Nanobody variants against bis(5'-nucleosyl)-tetraphosphatase

The target is bacterial bis(5'-nucleosyl)-tetraphosphatase (symmetrical).

Target sequence: MTEELKDIRKDLSKKLKKERFEHTIGVMYTASSLAMCYDEDIQKALTAGLLHDCGKYCSSKDQIKLCRKYKISLTDSELEMPALIHAKLGAYLARHEYKIEDQDIIDAITYHTTGRPGMTLLEKIIYIADYIEPNRKLIPGLAEIRSIVFQDIDRAVYLSAQRTVRYLKDGGRAVDPMTISTCEYYKK

Starting nanobody, numbered sequentially along the chain: QVQLQESGGGLVQAGGSLRLSCTTSGFTRGVYVISWFRQAPGEEREFVGAINNYDGSTDYADSVEGRFTISRDNAKNTFYLQMNSLKTEDTAVYYCARGELPGGYPGDEDYIDVWGQGTQVTVSS

The predicted pose of the binder on its target:
Amino acid sequence: MTEELKDIRKDLSKKLKKERFEHTIGVMYTASSLAMCYDEDIQKALTAGLLHDCGKYCSSKDQIKLCRKYKISLTDSELEMPALIHAKLGAYLARHEYKIEDQDIIDAITYHTTGRPGMTLLEKIIYIADYIEPNRKLIPGLAEIRSIVFQDIDRAVYLSAQRTVRYLKDGGRAVDPMTISTCEYYKK
Amino acid sequence: QVQLQESGGGLVQAGGSLRLSCTTSGFTRGVYVISWFRQAPGEEREFVGAINNYDGSTDYADSVEGRFTISRDNAKNTFYLQMNSLKTEDTAVYYCARGELPGGYPGDEDYIDVWGQGTQVTVSS
């Protein structure tokens, strides 16, 4: 881990609640392992994983206020689903607070909650690492996704997106249109 | 509407046992987690444990593991928190809550969309 990443890690350990920080470290190393497997830049995966939740240092209400302050546009769906807001805020913080200039890393943070059609390899890695990292508990079918992710990342992305859509619909909750588009794109 | 109601709180001597109930109503089909939290006066609300409604898997805070058990009775739409070997430190208002999957961790309050009103548990020495 570079000195720059060690400094970012230290800063996030102070800002994030313990469980979120442990999740962040889990995503960082899960993403780096996937990068080794799929011949992606390991340093990019470490960086994007470490920063993917950096917008979760405050409440969803405060996240909305910060997005307004920073002129980050939120869709009506994002305002209805506060759990999605941190991805756009996190992308902004990665660029402006943590000085990340690599647009591939910024995009991986931006789309890590919903995915999108035609994701880059790095975007797929961060998307799926967020879902499967070792601290994840109580998610039905997680073992299946973990068993295939190192062989077929596109199928792992599909299964996680499909289950997200299914679980939200069965619970009577709205689903962000981008998550539906991700699911449809990766369906074979 | 989805509602949760706790019951079974009360006064109990240290070393004793108590079972709390969380009765659900208005739940739709789907995958969710029922979590228990507690809050002592002047303290932050803390995670106690959780059960997934789909496969019955559970997770517990270190402070209660081995002493508390979460279970479900599908026939009665009820979840239980069995508390054994109670300590004075277990004195708190206990809440049941629902979180939707996927999205959060057990104990992540931002993930919780429905809260019960709470029931007082008091453990005397």
């Amino acid at each position: 881990m570079t000195e720059e990443l060690k400094d970012i890690r230290k800063d996030l350990s102070k800002k994030l609640k313990k469980e979120r920080f442990e999740h962040t470290i889990g995503v960082m190393y899960t993403a780096s392992s996937l990068a080794m497997c799929y011949d992606e830049d390991i340093q990019k995966a470490l960086t994007a994983g470490l920063l993917h939740d950096c917008g979760k240092y405050c409440s969803s209400k405060d996240q909305i206020k910060l997005c307004r302050k920073y002129k980050i546009s939120l869709t009506d769906s994002e305002l209805e689903m506060p759990a999605l807001i941190h991805a756009k805020l996190g992308a902004y913080l990665a660029r402006h607070e943590y000085k990340i200039e690599d647009q591939d890393i910024i995009d991986a943070i931006t789309y890590h909650t919903t995915g999108r059609p035609g994701m880059t390899l790095l975007e797929k890695i961060i998307y799926i690492a967020d879902y499967i990292e070792p601290n994840r508990k109580l998610i039905p079918g997680l073992a299946e996704i973990r068993s295939i992710v190192f062989q077929d990342i596109d199928r792992a992305v599909y299964l996680s997106a499909q289950r997200t859509v299914r679980y939200l619909k069965d619970g009577g909750r709205a689903v962000d249109p981008m998550t539906i588009s991700t699911c449809e794109y990766y369906k074979k | 509407q989805v509602q949760l109601q706790e019951s079974g709180g009360g006064l109990v001597q240290a070393g004793g046992s108590l079972r709390l109930s969380c009765t659900t109503s208005g739940f739709t089909r789907g995958v969710y987690v029922i979590s228990w939290f507690r809050q002592a006066p002047g303290e932050e609300r803390e995670f106690v444990g959780a059960i997934n409604n789909y496969d019955g898997s559970t997770d517990y805070a270190d402070s209660v593991e081995g002493r508390f058990t979460i279970s479900r009775d599908n026939a009665k739409n009820t979840f239980y928190l069995q508390m054994n070997s109670l300590k004075t430190e277990d004195t708190a208002v206990y809440y049941c809550a629902r979180g939707e999957l996927p999205g959060g961790y057990p104990g992540d309050e931002d993930y919780i969309d429905v809260w019960g009103q709470g029931t007082q548990v008091t453990v005397s020495s």

All structures and outcomes are computational predictions, untested by experiment.

1. G30->L + D59->N. In the starting nanobody, the first reference, G30 grazes target D170 and G171, while D59 contacts target L138 and forms a salt bridge with target K137. Predicted binding is much weaker. The variant cannot be placed reliably, so lost charge pairing and lost glycine flexibility are only possible causes.

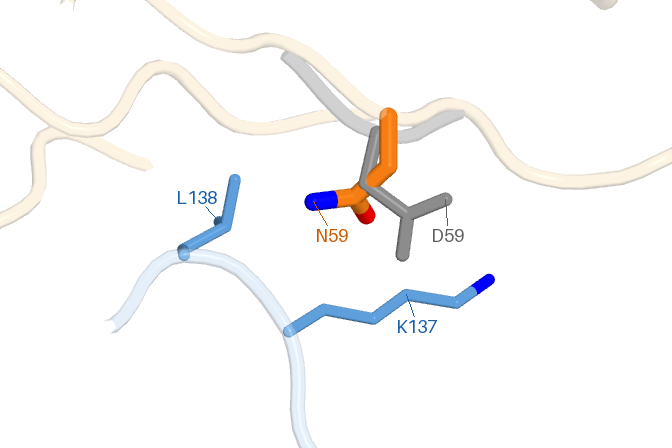
D59->N overlaid on the reference pose, with the old side chain gray, the new one orange and target K137 and L138 blue. The close-ups each come from a single predicted structure, whose polar contacts are dashed; the discussion ignores those that don't recur across predictions.

2. N52->D + P102->V. N52 in CDR2 hydrogen-bonds to the target's L138 backbone and touches its P140; P102 in CDR3 rests against target Y131, T164 and Y167. This is a far poorer predicted binder. No dependable pose emerges, though aspartate may fail to replace asparagine as a hydrogen-bond donor.

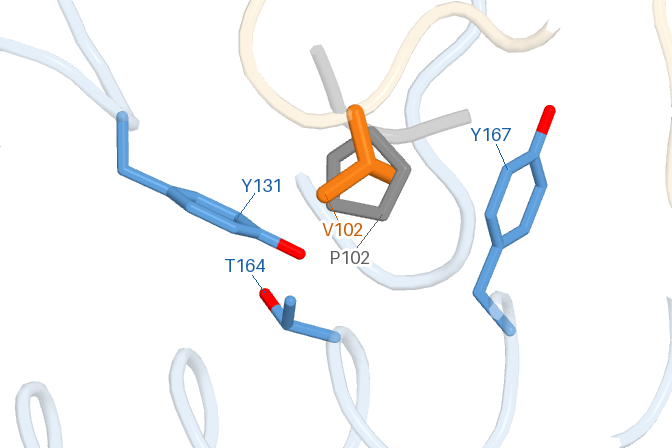
P102->V beside target Y131, T164 and Y167.

3. R29->S + P102->V. R29 in CDR1 skims target D170 and G171, and P102 meets target Y131, T164 and Y167. Predicted affinity increases, and this variant becomes the reference. V102 retains target T164 and Y167, binder L101 gains target L138, and the binder's G104 backbone hydrogen-bonds to target R136. CDR3 may settle better, although neither substitution is isolated. The result also implicates N52->D in variant 2.

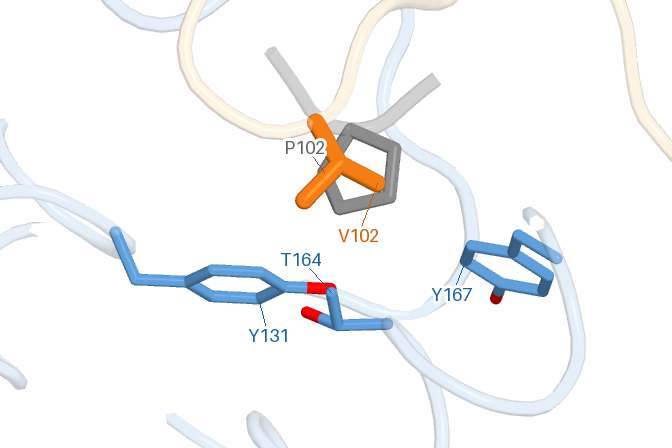
P102->V with target Y131, T164 and Y167.

4. T58->Y + P106->V. T58 in CDR2 hardly reaches target L138, whereas P106 in CDR3 lies against it. The predicted effect is negative. Both new residues keep similar contacts, which leaves the decline unexplained.

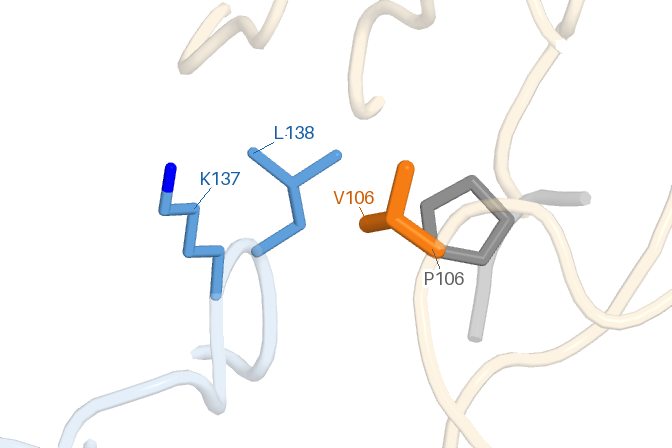
P106->V near target K137 and L138.

5. S57->A + E100->D. S57 in CDR2 brushes target L138, and E100 in CDR3 leans on target L168. By the model, the variant is more likely to bind, and it becomes the reference. A57 remains peripheral, D100 adds packing and a salt bridge with target R173, and binder L101 reaches target P140. A closer CDR3 fit may contribute.

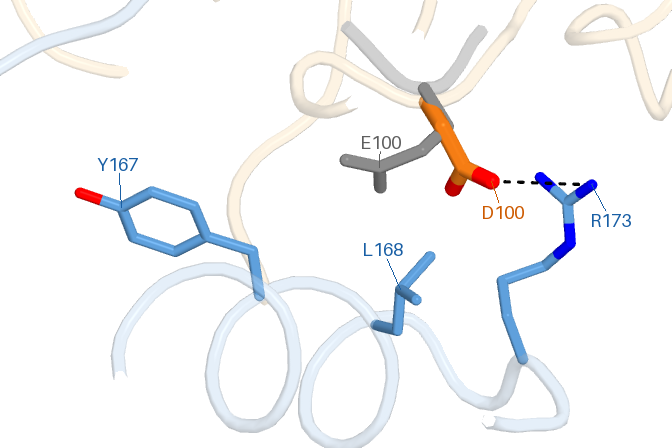
E100->D among target Y167, L168 and R173.

6. G30->T + D113->P. G30 in CDR1 borders target D170 and G171; D113 in CDR3 forms a salt bridge with target R173. Predicted affinity decreases sharply. No reliable complex results, perhaps because replacing glycine or introducing proline restricts the backbone shapes these loops need.

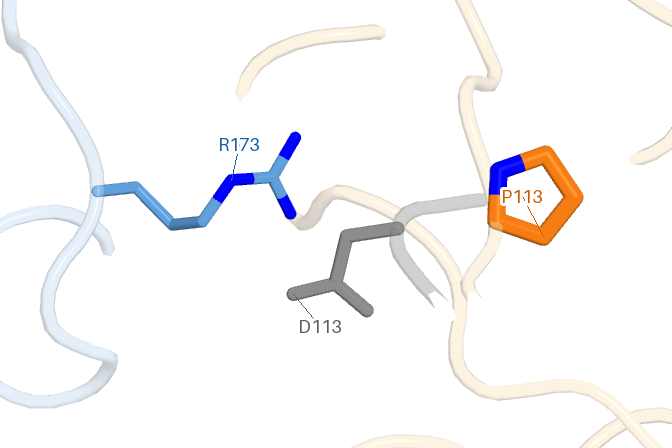
D113->P overlaid on the reference pose, near target R173.

7. Y54->R + D108->T. Y54 in CDR2 covers target P140, and D108 in CDR3 forms salt bridges with target R20 and K56. The variant is much less likely to bind, by the model. It adopts a different pose, with R54 pairing with target D170 and T108 against target Y167 and L168. Losing both ring packing and charge pairing plausibly undermines the original orientation.

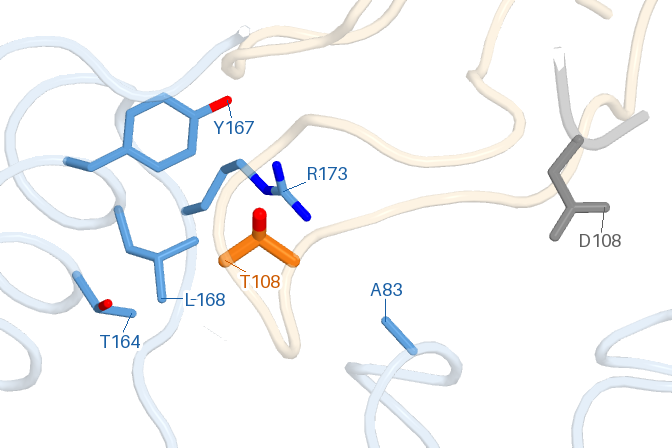
D108->T with the reference overlaid on the new pose, near target Y167, L168 and R173.

8. G104->L + D113->A. The G104 backbone hydrogen-bonds to target R136, and D113 pairs with target R173. Predicted binding is essentially unchanged, and the reference stays. L104 preserves the backbone bond, A113 loses the salt bridge, and binder A50 gains target L138. Unless these effects cancel, the bridge seems dispensable, so its loss alone probably does not explain variant 6.

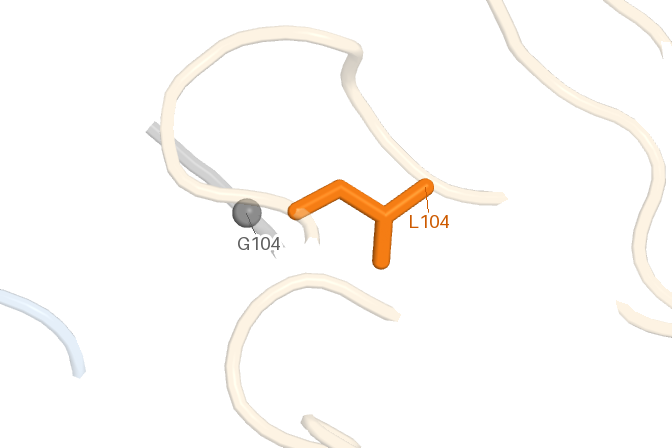
G104->L, with no target residue close enough to draw.

9. T58->V + D108->E. T58 lies at the fringe of target K137 and L138, while D108 bridges target R20 and K56. The result is a poorer predicted binder. V58 stays marginal, and E108 pairs only with target R20. Since the charge is conserved, the shorter aspartate may be better placed to engage both partners.

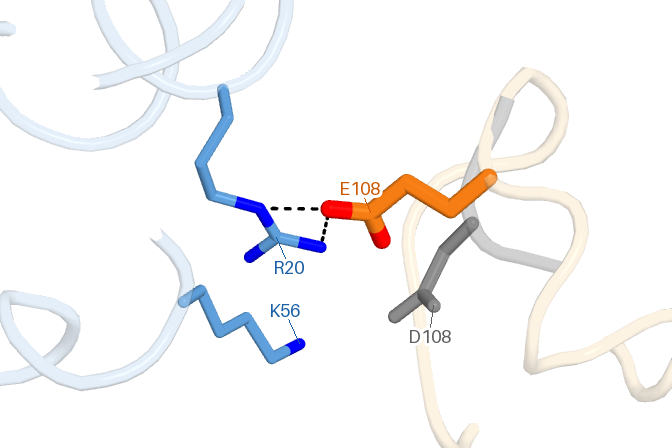
D108->E beside target R20 and K56.

10. D59->I + Y105->R. D59 pairs with target K137; Y105 in CDR3 nestles against target E19, H23 and R136 and hydrogen-bonds to target E133. The predicted effect is strongly negative. I59 keeps its packing without the salt bridge. R105 pairs with target D130 but approaches target R20 and R136, where repulsion may outweigh that gain.

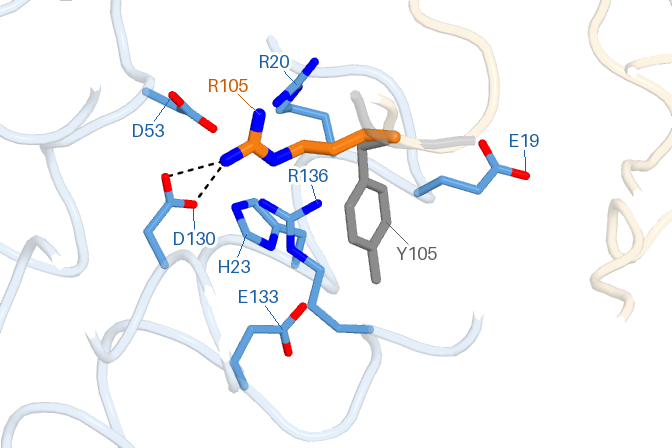
Y105->R among target R20, H23, D130, E133 and R136.

11. N52->S + I112->V. N52 hydrogen-bonds to the target's L138 backbone, and I112 in CDR3 has no persistent target contact. Predicted binding is weaker. S52 touches target L138 without the bond, V112 remains unengaged, and binder L101 loses target I139 and P140. Serine may be too short to reach the backbone.

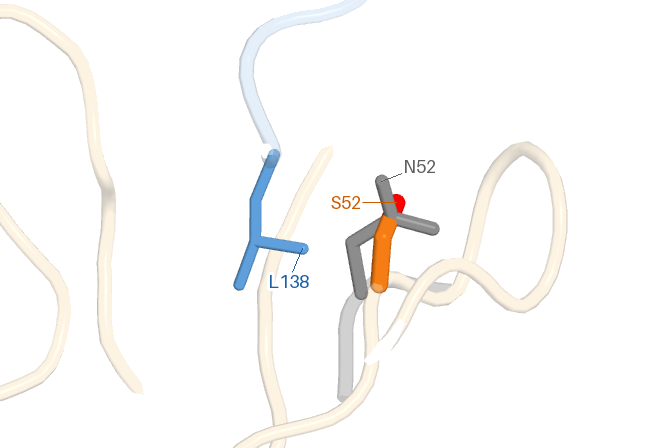
N52->S next to target L138.

12. V33->L + N52->V. V33 in CDR1 sits against target L138, whose backbone bonds to binder N52. A large decrease in predicted affinity follows. Both new side chains contact target L138, but valine cannot supply the hydrogen bond, suggesting that nonpolar contact is an inadequate replacement.

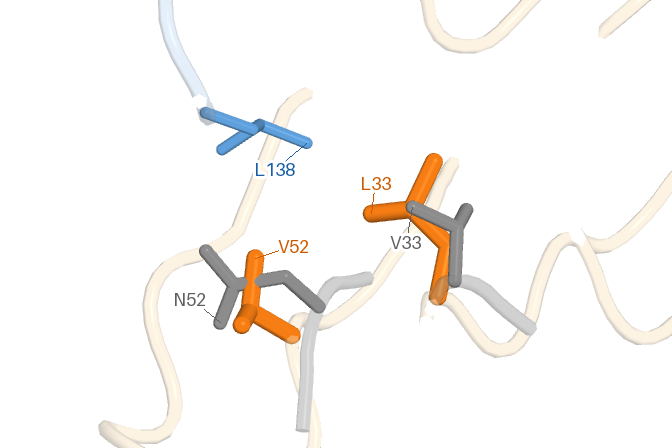
V33->L + N52->V around target L138.

13. Y105->S + D108->Q. Y105 engages target E19, H23, E133 and R136, and D108 pairs with target R20 and K56. This variant is a much poorer predicted binder. The pose shifts, S105 only grazes target N135, and Q108 has just a hydrogen bond to target R20. Removing the ring and the charge together probably loosens this stretch of CDR3.

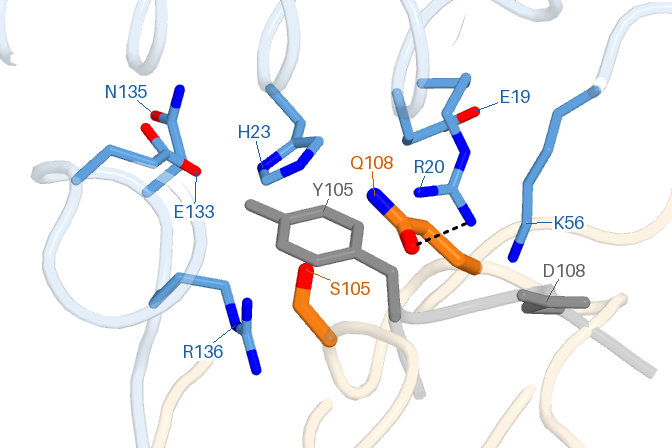
Y105->S + D108->Q with target R20, H23, K56, N135 and R136.

14. D100->L + Y111->I. In CDR3, D100 contacts target L168 and pairs with target R173, while Y111 rests on target A83. Predicted binding is stronger, making this the new reference. L100 lies against both of the aspartate's partners, I111 scarcely reaches target A83, and binder V102 gains target L168. Nonpolar packing may more than compensate for the lost salt bridge.

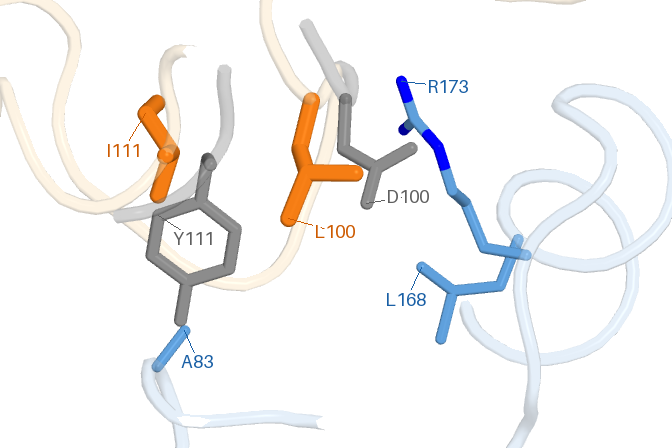
D100->L + Y111->I with target A83, L168 and R173.

15. G30->Y + T58->Q. G30 has glancing contact with target D170 and G171, as T58 does with target K137 and L138. By the model, binding becomes far less likely. Both replacements remain peripheral, yet binder V33 loses target L138 and binder L101 loses target P140. Together with variants 1 and 6, this suggests that CDR1 depends on glycine for its shape, although G30 is never changed alone.

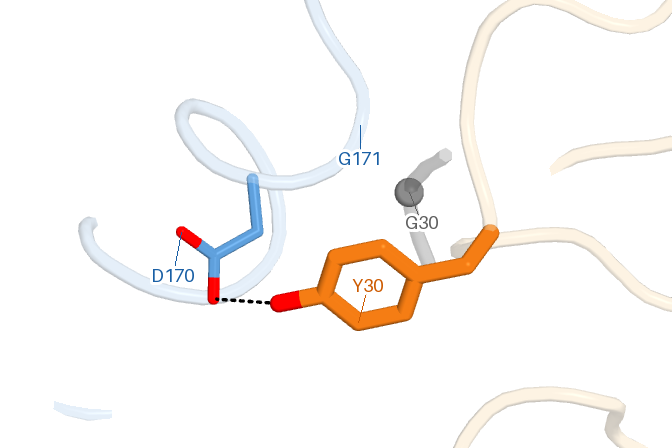
G30->Y near target D170 and G171.

16. A50->V + G104->K. A50 in CDR2 lightly touches target L138, and G104 bonds through its backbone to target R136. Predicted affinity decreases greatly. V50 meets target L138, while K104 pairs with target D53 and D130 but nears the positively charged target R20. The pose shifts, and binder D59 loses its packing against target K137 and L138. Because leucine is tolerated at 104, lysine's charge or the added bulk at 50 may be responsible.

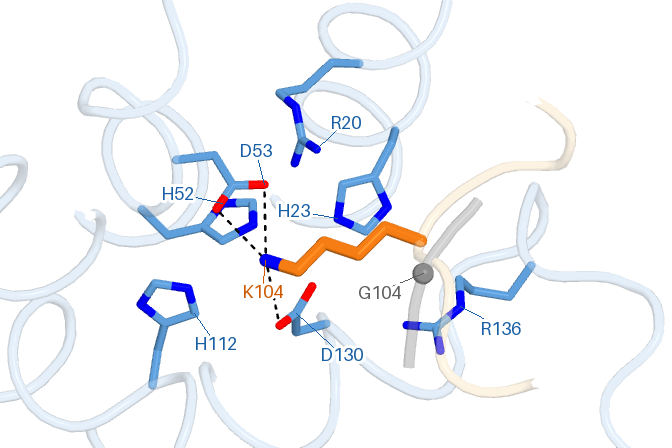
G104->K with the reference overlaid on the new pose, near target R20, D53, D130 and R136.

17. V33->I + N52->S. V33 contacts target L138, and N52 hydrogen-bonds to that residue's backbone. The pair has a negative predicted effect. I33 keeps its contact, S52 loses the bond, and binder L101 leaves target P140 and Y167. As in variant 11, the missing hydrogen bond is a likely cause.

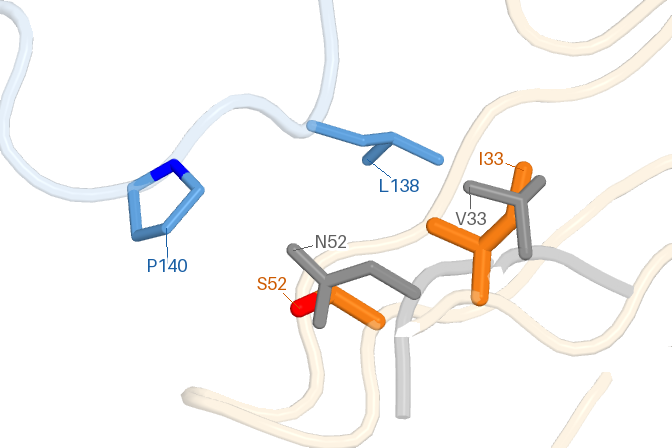
V33->I + N52->S beside target L138 and P140.

Variant 14 is the best overall and a far better predicted binder than the start, from which it differs by R29->S + S57->A + E100->L + P102->V + Y111->I.

Final sequence: QVQLQESGGGLVQAGGSLRLSCTTSGFTSGVYVISWFRQAPGEEREFVGAINNYDGATDYADSVEGRFTISRDNAKNTFYLQMNSLKTEDTAVYYCARGLLVGGYPGDEDIIDVWGQGTQVTVSS

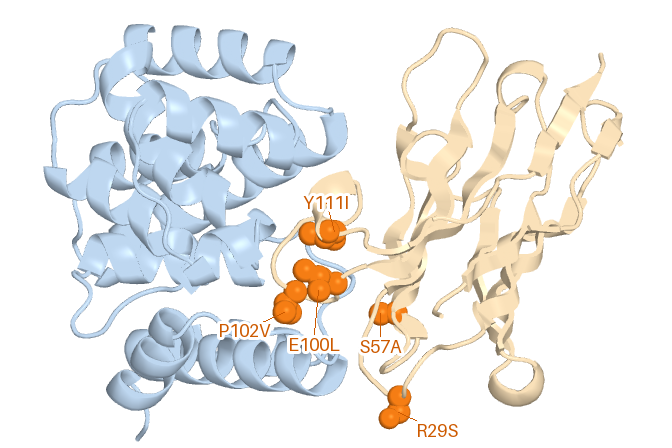
The final complex, with the target pale blue, the binder pale orange and side chains that differ from the start as orange spheres.

The predictions favor nonpolar side chains at binder positions 100 to 102, where two leucines and a valine cover the target's L138 to P140 loop and its helical T164, Y167 and L168. Around target L138, they favor compact packing from binder V33 and P106 and a hydrogen-bonding amide at N52. The binder's G104 backbone and aromatic Y105 hold target R136, while aspartates at binder positions 59 and 108 match target K137 and the target R20 and K56 pair, respectively. Salt bridges to target R173 appear optional.

The predictions disfavor replacing binder G30 or N52, neutralizing D59, neutralizing or lengthening D108, and placing positive charge at 104 or 105, near target R20. Because every variant carries two substitutions, these single-position preferences remain inferences.